# Mutating a nanobody against thiamine pyrophosphokinase

The target is a thiamine pyrophosphokinase (UniProt P30636), and the binder is a 120-residue nanobody.

Target sequence: MSKKLKPFEILEDSCASVCIWLNGEPTAISNRAENLWNKAKYRVATDGAVNEILKRKSFVEWPHIICGDFDSINKQIDTKNAKVVHLPDQDYTDLSKSVQWCLEQKTLTSWEFENIVVLGGLNGRFDHTMSTLSSLIRFVDSQTPVIVLDSRNLVLAVPTGDSNLDVNLEMTTKMCGIIPIVQKETIVSSIGLKYEMENLALEFGKLISTSNEVTTSQVFLKSSSSLIFSIELENWVYKLDSL

Starting nanobody: EVQLVESGGGLVQPGRSLTLSCAASGFTFSSYYMGWYRQAPGKQRELVAAIYSGGKLYADSVKGRFTISRDNAKNSIYLQMNSLRPEDTALYYCARYSRGEWYSSGFDYWGQGTQVTVSS

Folding the sequences together gives this model.
Amino acid sequence: MSKKLKPFEILEDSCASVCIWLNGEPTAISNRAENLWNKAKYRVATDGAVNEILKRKSFVEWPHIICGDFDSINKQIDTKNAKVVHLPDQDYTDLSKSVQWCLEQKTLTSWEFENIVVLGGLNGRFDHTMSTLSSLIRFVDSQTPVIVLDSRNLVLAVPTGDSNLDVNLEMTTKMCGIIPIVQKETIVSSIGLKYEMENLALEFGKLISTSNEVTTSQVFLKSSSSLIFSIELENWVYKLDSL
Amino acid sequence: EVQLVESGGGLVQPGRSLTLSCAASGFTFSSYYMGWYRQAPGKQRELVAAIYSGGKLYADSVKGRFTISRDNAKNSIYLQMNSLRPEDTALYYCARYSRGEWYSSGFDYWGQGTQVTVSS
Repeated sequence: MSKKLKPFEILEDSCASVCIWLNGEPTAISNRAENLWNKAKYRVATDGAVNEILKRKSFVEWPHIICGDFDSINKQIDTKNAKVVHLPDQDYTDLSKSVQWCLEQKTLTSWEFENIVVLGGLNGRFDHTMSTLSSLIRFVDSQTPVIVLDSRNLVLAVPTGDSNLDVNLEMTTKMCGIIPIVQKETIVSSIGLKYEMENLALEFGKLISTSNEVTTSQVFLKSSSSLIFSIELENWVYKLDSL
Repeated sequence: EVQLVESGGGLVQPGRSLTLSCAASGFTFSSYYMGWYRQAPGKQRELVAAIYSGGKLYADSVKGRFTISRDNAKNSIYLQMNSLRPEDTALYYCARYSRGEWYSSGFDYWGQGTQVTVSS
């Protein structure tokens, strides 16, 4: 059964999303990210992000939820009307705990949303970037897609089997990568890329697909294991000027 | 000594076919990714097709028209080029690489190339 992936829906005005703001790395947050945060149906900040949100209080809405471990809550930050949620489990990353909590809200509190968008997690300490990718793979089979975004990148996991990926060609430079991060040989076939794969064996440390390019708005991927797909976002002034 | 010797180029009319061959020697052929690159006058060298034991890769400009294959017993790779167009005119290189990085990397070795000219 082919899975339909529509990661660019998070950039459309009508999409209901949860937005998770992970780390407060200043250079990772763009105007696009601020707009996504402000329009999000539910805004969830981890404790590491609160100071950065405070610095931007004239440009970004306050979180609905502030979550994290006990030490972050004791930083004497005015939480205002945000609900504080303790996520103390030390066996999981902040991203994994935040995503899991949000998914539980669909059942426990009847939250309704179509996507989880993650801001941060691709910059700063590199081991945290690797942890973000691990969390994407962990949730690859979720009914609710998880998409990570920064100023230049849109990143998601692609599941085993057949996937159709909708790409908004106007919002991307089209440069993309197909990264076999799972620790085994991954056989990939594709349609809609500049360098098409035909039962090509990818494996981290042997062969990966970087500097590829989407050529169509519908990209087909067949994969024997989960993958990370990354695509570079268009940040061209032309689109901003024409508004 | 690593050697890659291309053959099979020539002058052909549009719509016709050619098969390029590359004979390799001086290394354990089956252990390496192999590919075909081409360079038209005044342009950068570009990847056309690549092959490893697990699969093949093609540039979108040639997908459906070109087929790469390899014969490990003969230490050779081939490029079957069908429905040739004037835009396929280029010097075609056989290349070896064993790295896991795709096609923006430089090659370890390549041959002198074989010229393919498509014109009426």

The site consists of strands and loops between target Glu185 and Thr215. It combines hydrophobic side chains (Tyr195, Leu200, Leu207), charged ones (Lys194, Glu196, Glu198, Lys206) and backbone groups available for hydrogen bonding.

All structures and outcomes here come from computational prediction, and none has been checked by experiment. Each mutant is made from and compared with the reference, meaning the best design so far. The first reference is the starting nanobody, which has no reliable placement on the target. Residues are numbered sequentially along each chain, without an antibody scheme.

## 1. M34Y, G54S and E101S

This mutant enlarges Met34 in CDR1, gives Gly54 in CDR2 a side chain, and removes the charge of Glu101 in CDR3. None of the old residues has contacts that can be assigned.

The combination is predicted to be neutral, faring as poorly as the start. Its position on the target is just as uncertain, and the mutations are dropped.

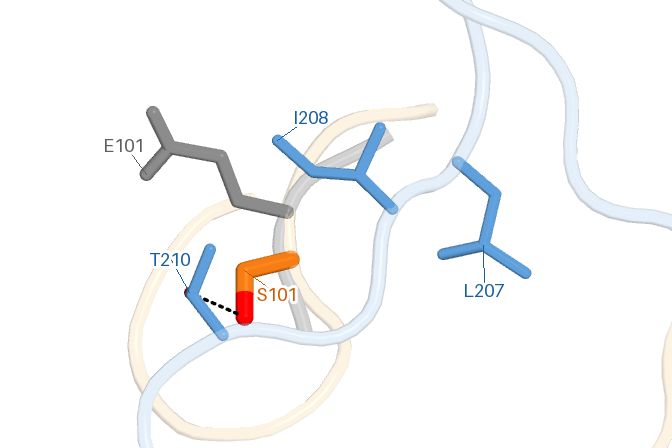
E101S near target Leu207, Ile208 and Thr210, with the old side chain in gray, the new one in orange and target residues in blue. These views use one predicted model apiece and draw its polar contacts as dashes; a bond that most other predictions lack is treated as absent in the text.

## 2. K63R

Framework Lys63, which has no assignable partner, becomes arginine, keeping its positive charge.

The prediction is again neutral. The nanobody still lacks a settled pose, so this mutant says little about the position, and the start remains the reference.

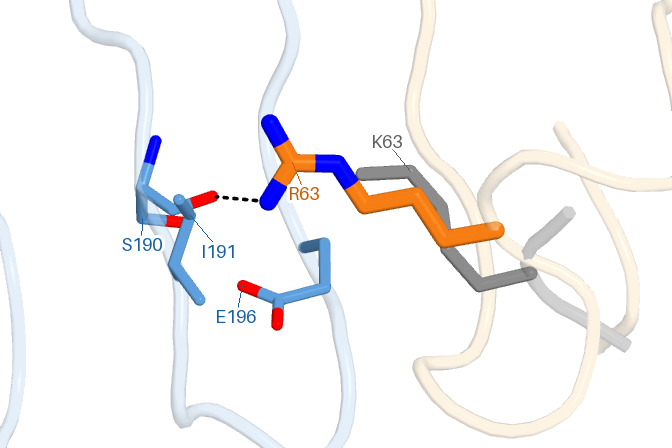
K63R with target Ser190, Ile191 and Glu196.

## 3. E101S and Y103T

In CDR3, Glu101 and Tyr103 give way to small hydroxyl-bearing residues. Neither has defined contacts in the reference.

The pair is predicted to be very helpful and becomes the reference. The nanobody now has a defined pose, in which its Ser101 hydrogen bonds to the backbone and side chain of target Thr210, while its Thr103 grazes Thr210 and Ser211. Smaller side chains may let CDR3 approach this target loop. E101S did not rescue mutant 1, but it had different companions there, so neither mutation can take sole credit.

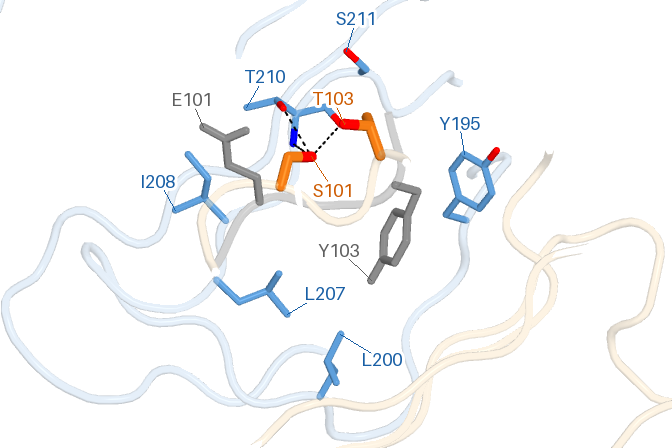
Y103T and E101S among target Tyr195, Leu200, Leu207, Ile208, Thr210 and Ser211.

## 4. Y33V, G55L and K56L

Three binder residues become aliphatic. In the reference, Tyr33 of CDR1 hydrogen bonds to the backbone of target Ala201 and rests against Leu207. In CDR2, Gly55 skims target residues 198 to 200, and Lys56 pairs backbone to backbone with target Glu198.

These mutations are predicted to be very harmful and are discarded. No dependable pose remains. Valine cannot supply the reach or hydroxyl of tyrosine, and replacing glycine may distort CDR2, although the effects cannot be separated.

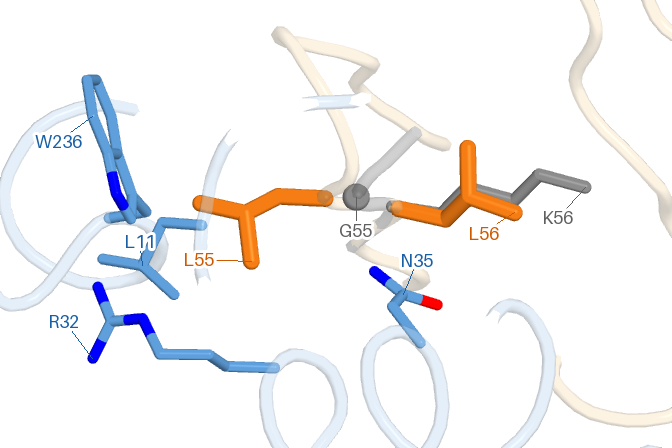
K56L and G55L, with the old binder overlaid on the new pose near target Leu11, Arg32, Asn35 and Trp236.

## 5. Y33I, L57R, Y97S and W102L

Tyr33 changes again, along with binder Leu57, which lies against target Tyr195 and Leu200, and two CDR3 aromatics. Tyr97 contacts target Lys206 and Leu207 and hydrogen bonds to the Lys206 backbone. Trp102 covers a target patch that includes Tyr195, Met197, Leu200 and Leu207.

The set is predicted to be strongly harmful, and the reference stands. Once more the nanobody cannot be placed with confidence. Removing aromatic rings and bringing a charge to a hydrophobic patch probably dismantles the core of the interface, but no single mutation can be blamed.

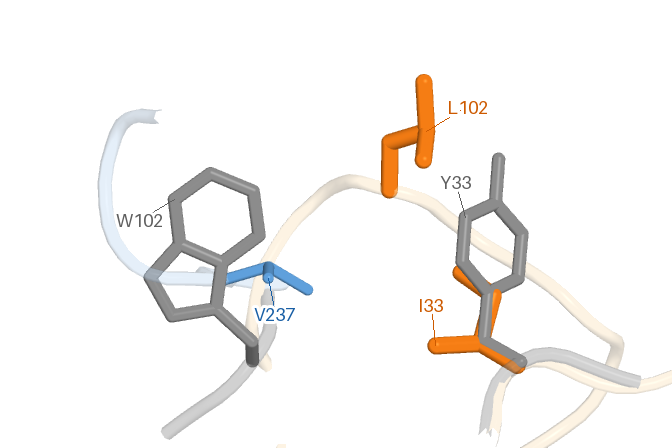
W102L and Y33I, with the old binder overlaid on the new pose and target Val237 drawn.

## 6. S53E, G54Q, S98T and R99S

Ser53 and Gly54 in CDR2 and Ser98 in CDR3 have no consistent contact with the target. Binder Arg99 only brushes target Lys206.

Together the four mutations are predicted to be very helpful, and all are carried forward. Their own contacts are faint: Gln54 just reaches target Glu198, Thr98 and Ser99 skim target Lys206, Ser99 also meets Gly205, and Glu53 has no steady partner. Further along CDR3, Thr103 now sits against target Tyr195 and Ser211 and hydrogen bonds to the Thr210 backbone. Removing a positive charge near Lys206 may help the loop settle, though no mutant tests that alone.

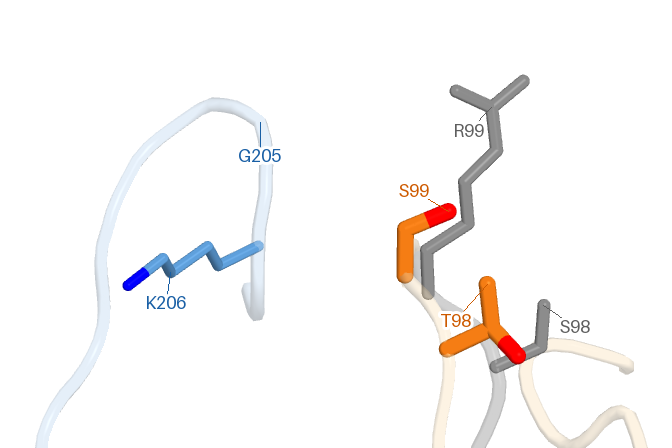
R99S and S98T beside target Gly205 and Lys206.

## 7. G100L

Gly100 in CDR3 becomes leucine. In the reference, its main chain hydrogen bonds to the main chain of target Lys206 and Ile208.

Leucine is predicted to be harmful here and is not kept. It touches target Gly205, but the backbone pairing disappears, as do the bonds from binder Tyr33 and Ser101 to the backbone of target Ala201 and Thr210. New contacts from binder Trp102 to target Ile208 and Thr210 do not compensate. Glycine probably permits a close approach to the strand that a bulky side chain prevents.

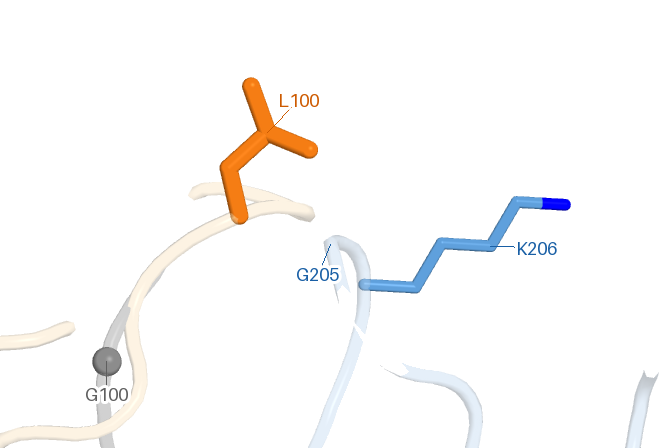
G100L near target Gly205 and Lys206, with the old binder overlaid on the new pose.

## 8. S101V

Valine replaces binder Ser101, which lies against target Ile208 and Thr210 and hydrogen bonds to their backbones and to the Thr210 side chain.

The predicted effect is harmful, so serine stays. Val101 still touches Thr210 but makes no hydrogen bonds to the target, and binder Thr103 loses its hold on Tyr195 and the Thr210 backbone. This polar spot appears to suit a small hydroxyl better than a branched hydrocarbon.

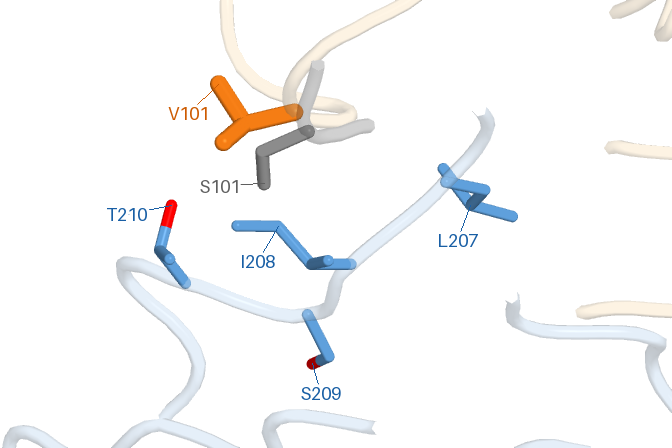
S101V alongside target Leu207, Ile208, Ser209 and Thr210.

## 9. A59V and S99T

Two binder residues gain a branched side chain. Ala59 in CDR2 rests on target Tyr195, and Ser99 in CDR3 lightly touches target Gly205 and Lys206.

This pair is predicted to be helpful and gives the new reference. Val59 reaches target Lys194 as well as Tyr195, and Thr99 hydrogen bonds to the backbone of Gly205 and Lys206. Fuller packing at position 59, a better seated CDR3, or both could account for the gain.

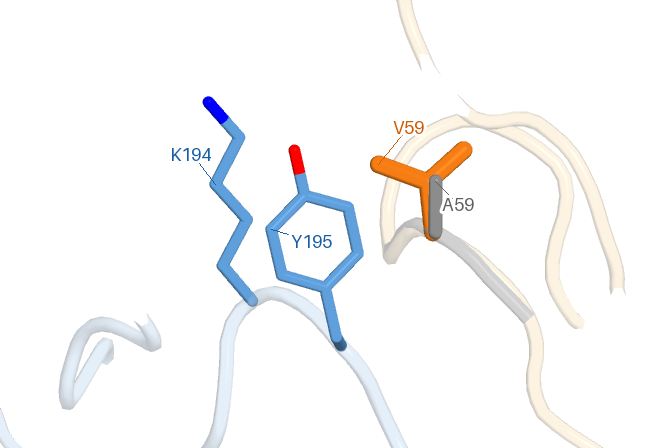
A59V beside target Lys194 and Tyr195.

## 10. T98P

Proline replaces Thr98, a CDR3 residue with no persistent target contact in the current reference.

The mutation is predicted to be slightly harmful and is set aside. Pro98 grazes target Lys206. Binder Thr99 and Ser101 lose hydrogen bonds to the target backbone, while Trp102 gains a backbone bond to target Ile208. The rigid ring may shift the loop into a marginally poorer fit.

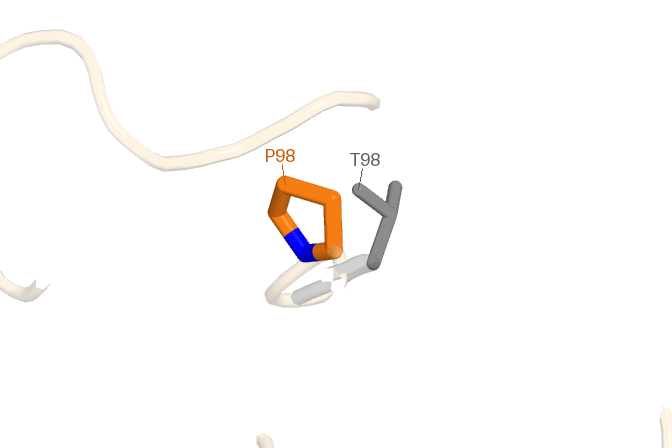
T98P, with no target residue near enough to draw.

## 11. Q54K and K63R

Gln54 in CDR2 makes only glancing contact with target Glu198 and Asn199. Framework Lys63 lies against target Glu196 and forms a salt bridge with it.

In combination, the mutations are predicted to be harmful, and neither is kept. Yet Arg63 forms salt bridges with Glu196 and Glu198 and hydrogen bonds to the backbone of target Ser190, while Lys54 still skims Glu198. In CDR3, Trp102 gains contacts, Thr99 loses its hydrogen bonds, and Thr103 leaves target Ser211. These mixed changes do not clearly explain the result.

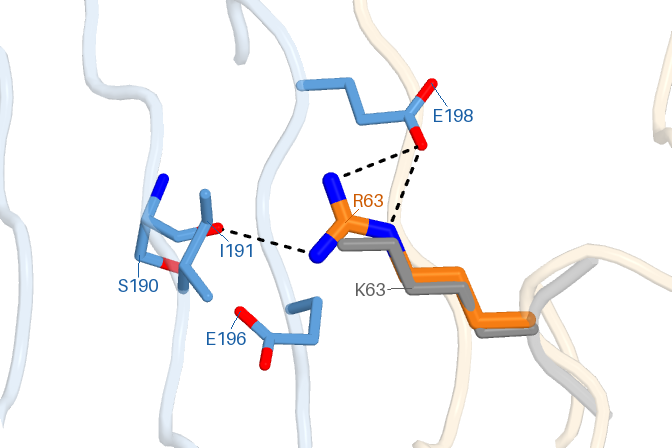
K63R with target Ser190, Ile191, Glu196 and Glu198.

## 12. Q54K and T103V

Q54K returns at the rim of the interface, this time with valine replacing binder Thr103, which rests against target Tyr195 and Ser211.

This mutant is predicted to be harmless but offers no gain, so the reference is unchanged. Val103 keeps the same partners, and binder Lys63 trades its Glu196 salt bridge for contact with target Glu198 at no evident cost. Since Lys54 is tolerated here, K63R is the likelier cause of the setback in mutant 11.

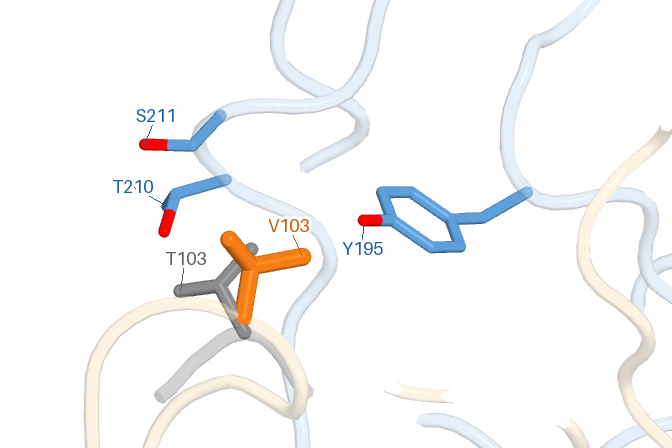
T103V near target Tyr195, Thr210 and Ser211.

## 13. T103N

Binder Thr103, in contact with target Tyr195 and Ser211, now becomes the more polar asparagine.

Asparagine is predicted to be harmless, about level with the reference, and is not adopted. It keeps the packing and adds hydrogen bonds to the backbone of target Thr210 and Ser211. Meanwhile binder Thr99 loses its hydrogen bonds and Gly100 loses its pairing with target Lys206, so gains and losses may cancel.

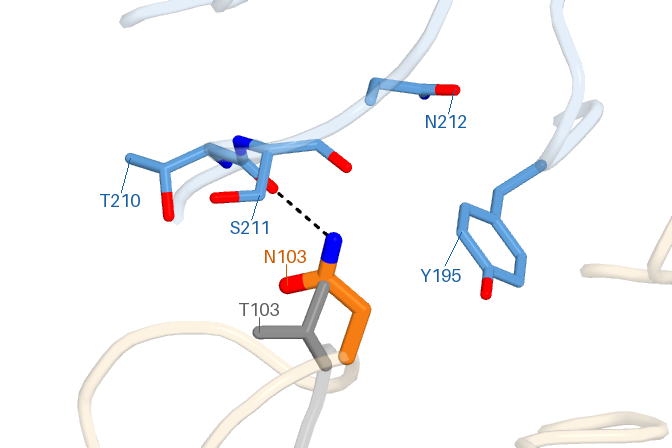
T103N with target Tyr195, Thr210, Ser211 and Asn212.

## 14. T103V

On its own, this mutation swaps the hydroxyl of binder Thr103 for a methyl group beside target Tyr195 and Ser211.

The swap is predicted to be harmless, with no advantage over the reference. Valine packs as threonine does, suggesting that the hydroxyl is dispensable. The hydrogen bonds of binder Thr99 vanish again without penalty, so they are unlikely to explain mutants 9 to 11 by themselves.

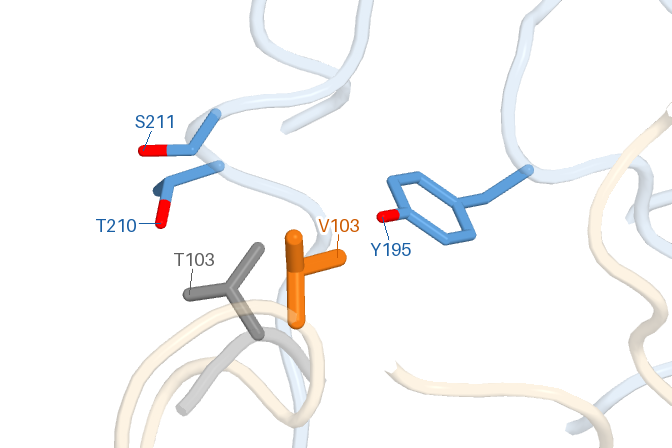
T103V beside target Tyr195, Thr210 and Ser211.

## The best design and what the target favors

Mutant 9 is the best design and is predicted to be far better than the start. It carries S53E, G54Q, A59V, S98T, R99T, E101S and Y103T, and its interface is modelled with confidence.

Final nanobody: EVQLVESGGGLVQPGRSLTLSCAASGFTFSSYYMGWYRQAPGKQRELVAAIYEQGKLYVDSVKGRFTISRDNAKNSIYLQMNSLRPEDTALYYCARYTTGSWTSSGFDYWGQGTQVTVSS

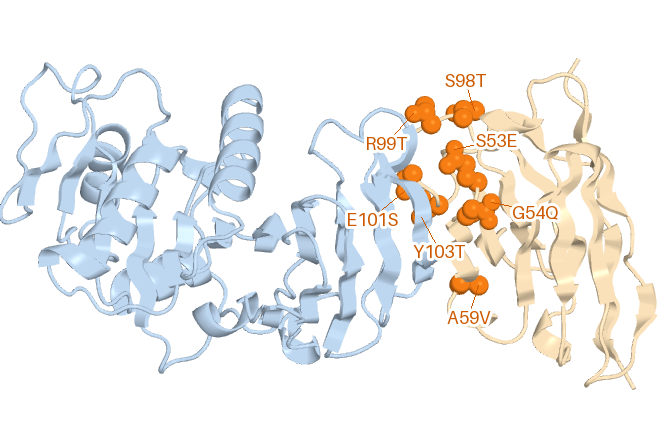
The final complex, with the target in pale blue, the binder in pale orange and side chains that differ from the start as orange spheres.

The predictions favor a binder that pairs with the target's backbone along two stretches. Binder Lys56, Tyr58 and Asp60 bond through their main chain to target Glu198, Glu196 and Lys194, while Gly100 does so with target Lys206 and Ile208. CDR3 fares best with glycine at 100, serine at 101 facing target Thr210, and compact residues at 99 and 103. Threonine, valine and asparagine serve about equally at 103.

The target's hydrophobic patch of Tyr195, Leu200 and Leu207 is covered by binder Tyr33, Leu47, Leu57, Val59, Tyr97 and Trp102. The predictions favor keeping these aromatic and aliphatic side chains, although Leu47 is untested and the others change only alongside further mutations.

They disfavor bulk at 100, a nonpolar branch at 101, probably arginine in place of Lys63 and, mildly, proline at 98. Extra salt bridges or hydrogen bonds do not by themselves signal a better predicted design.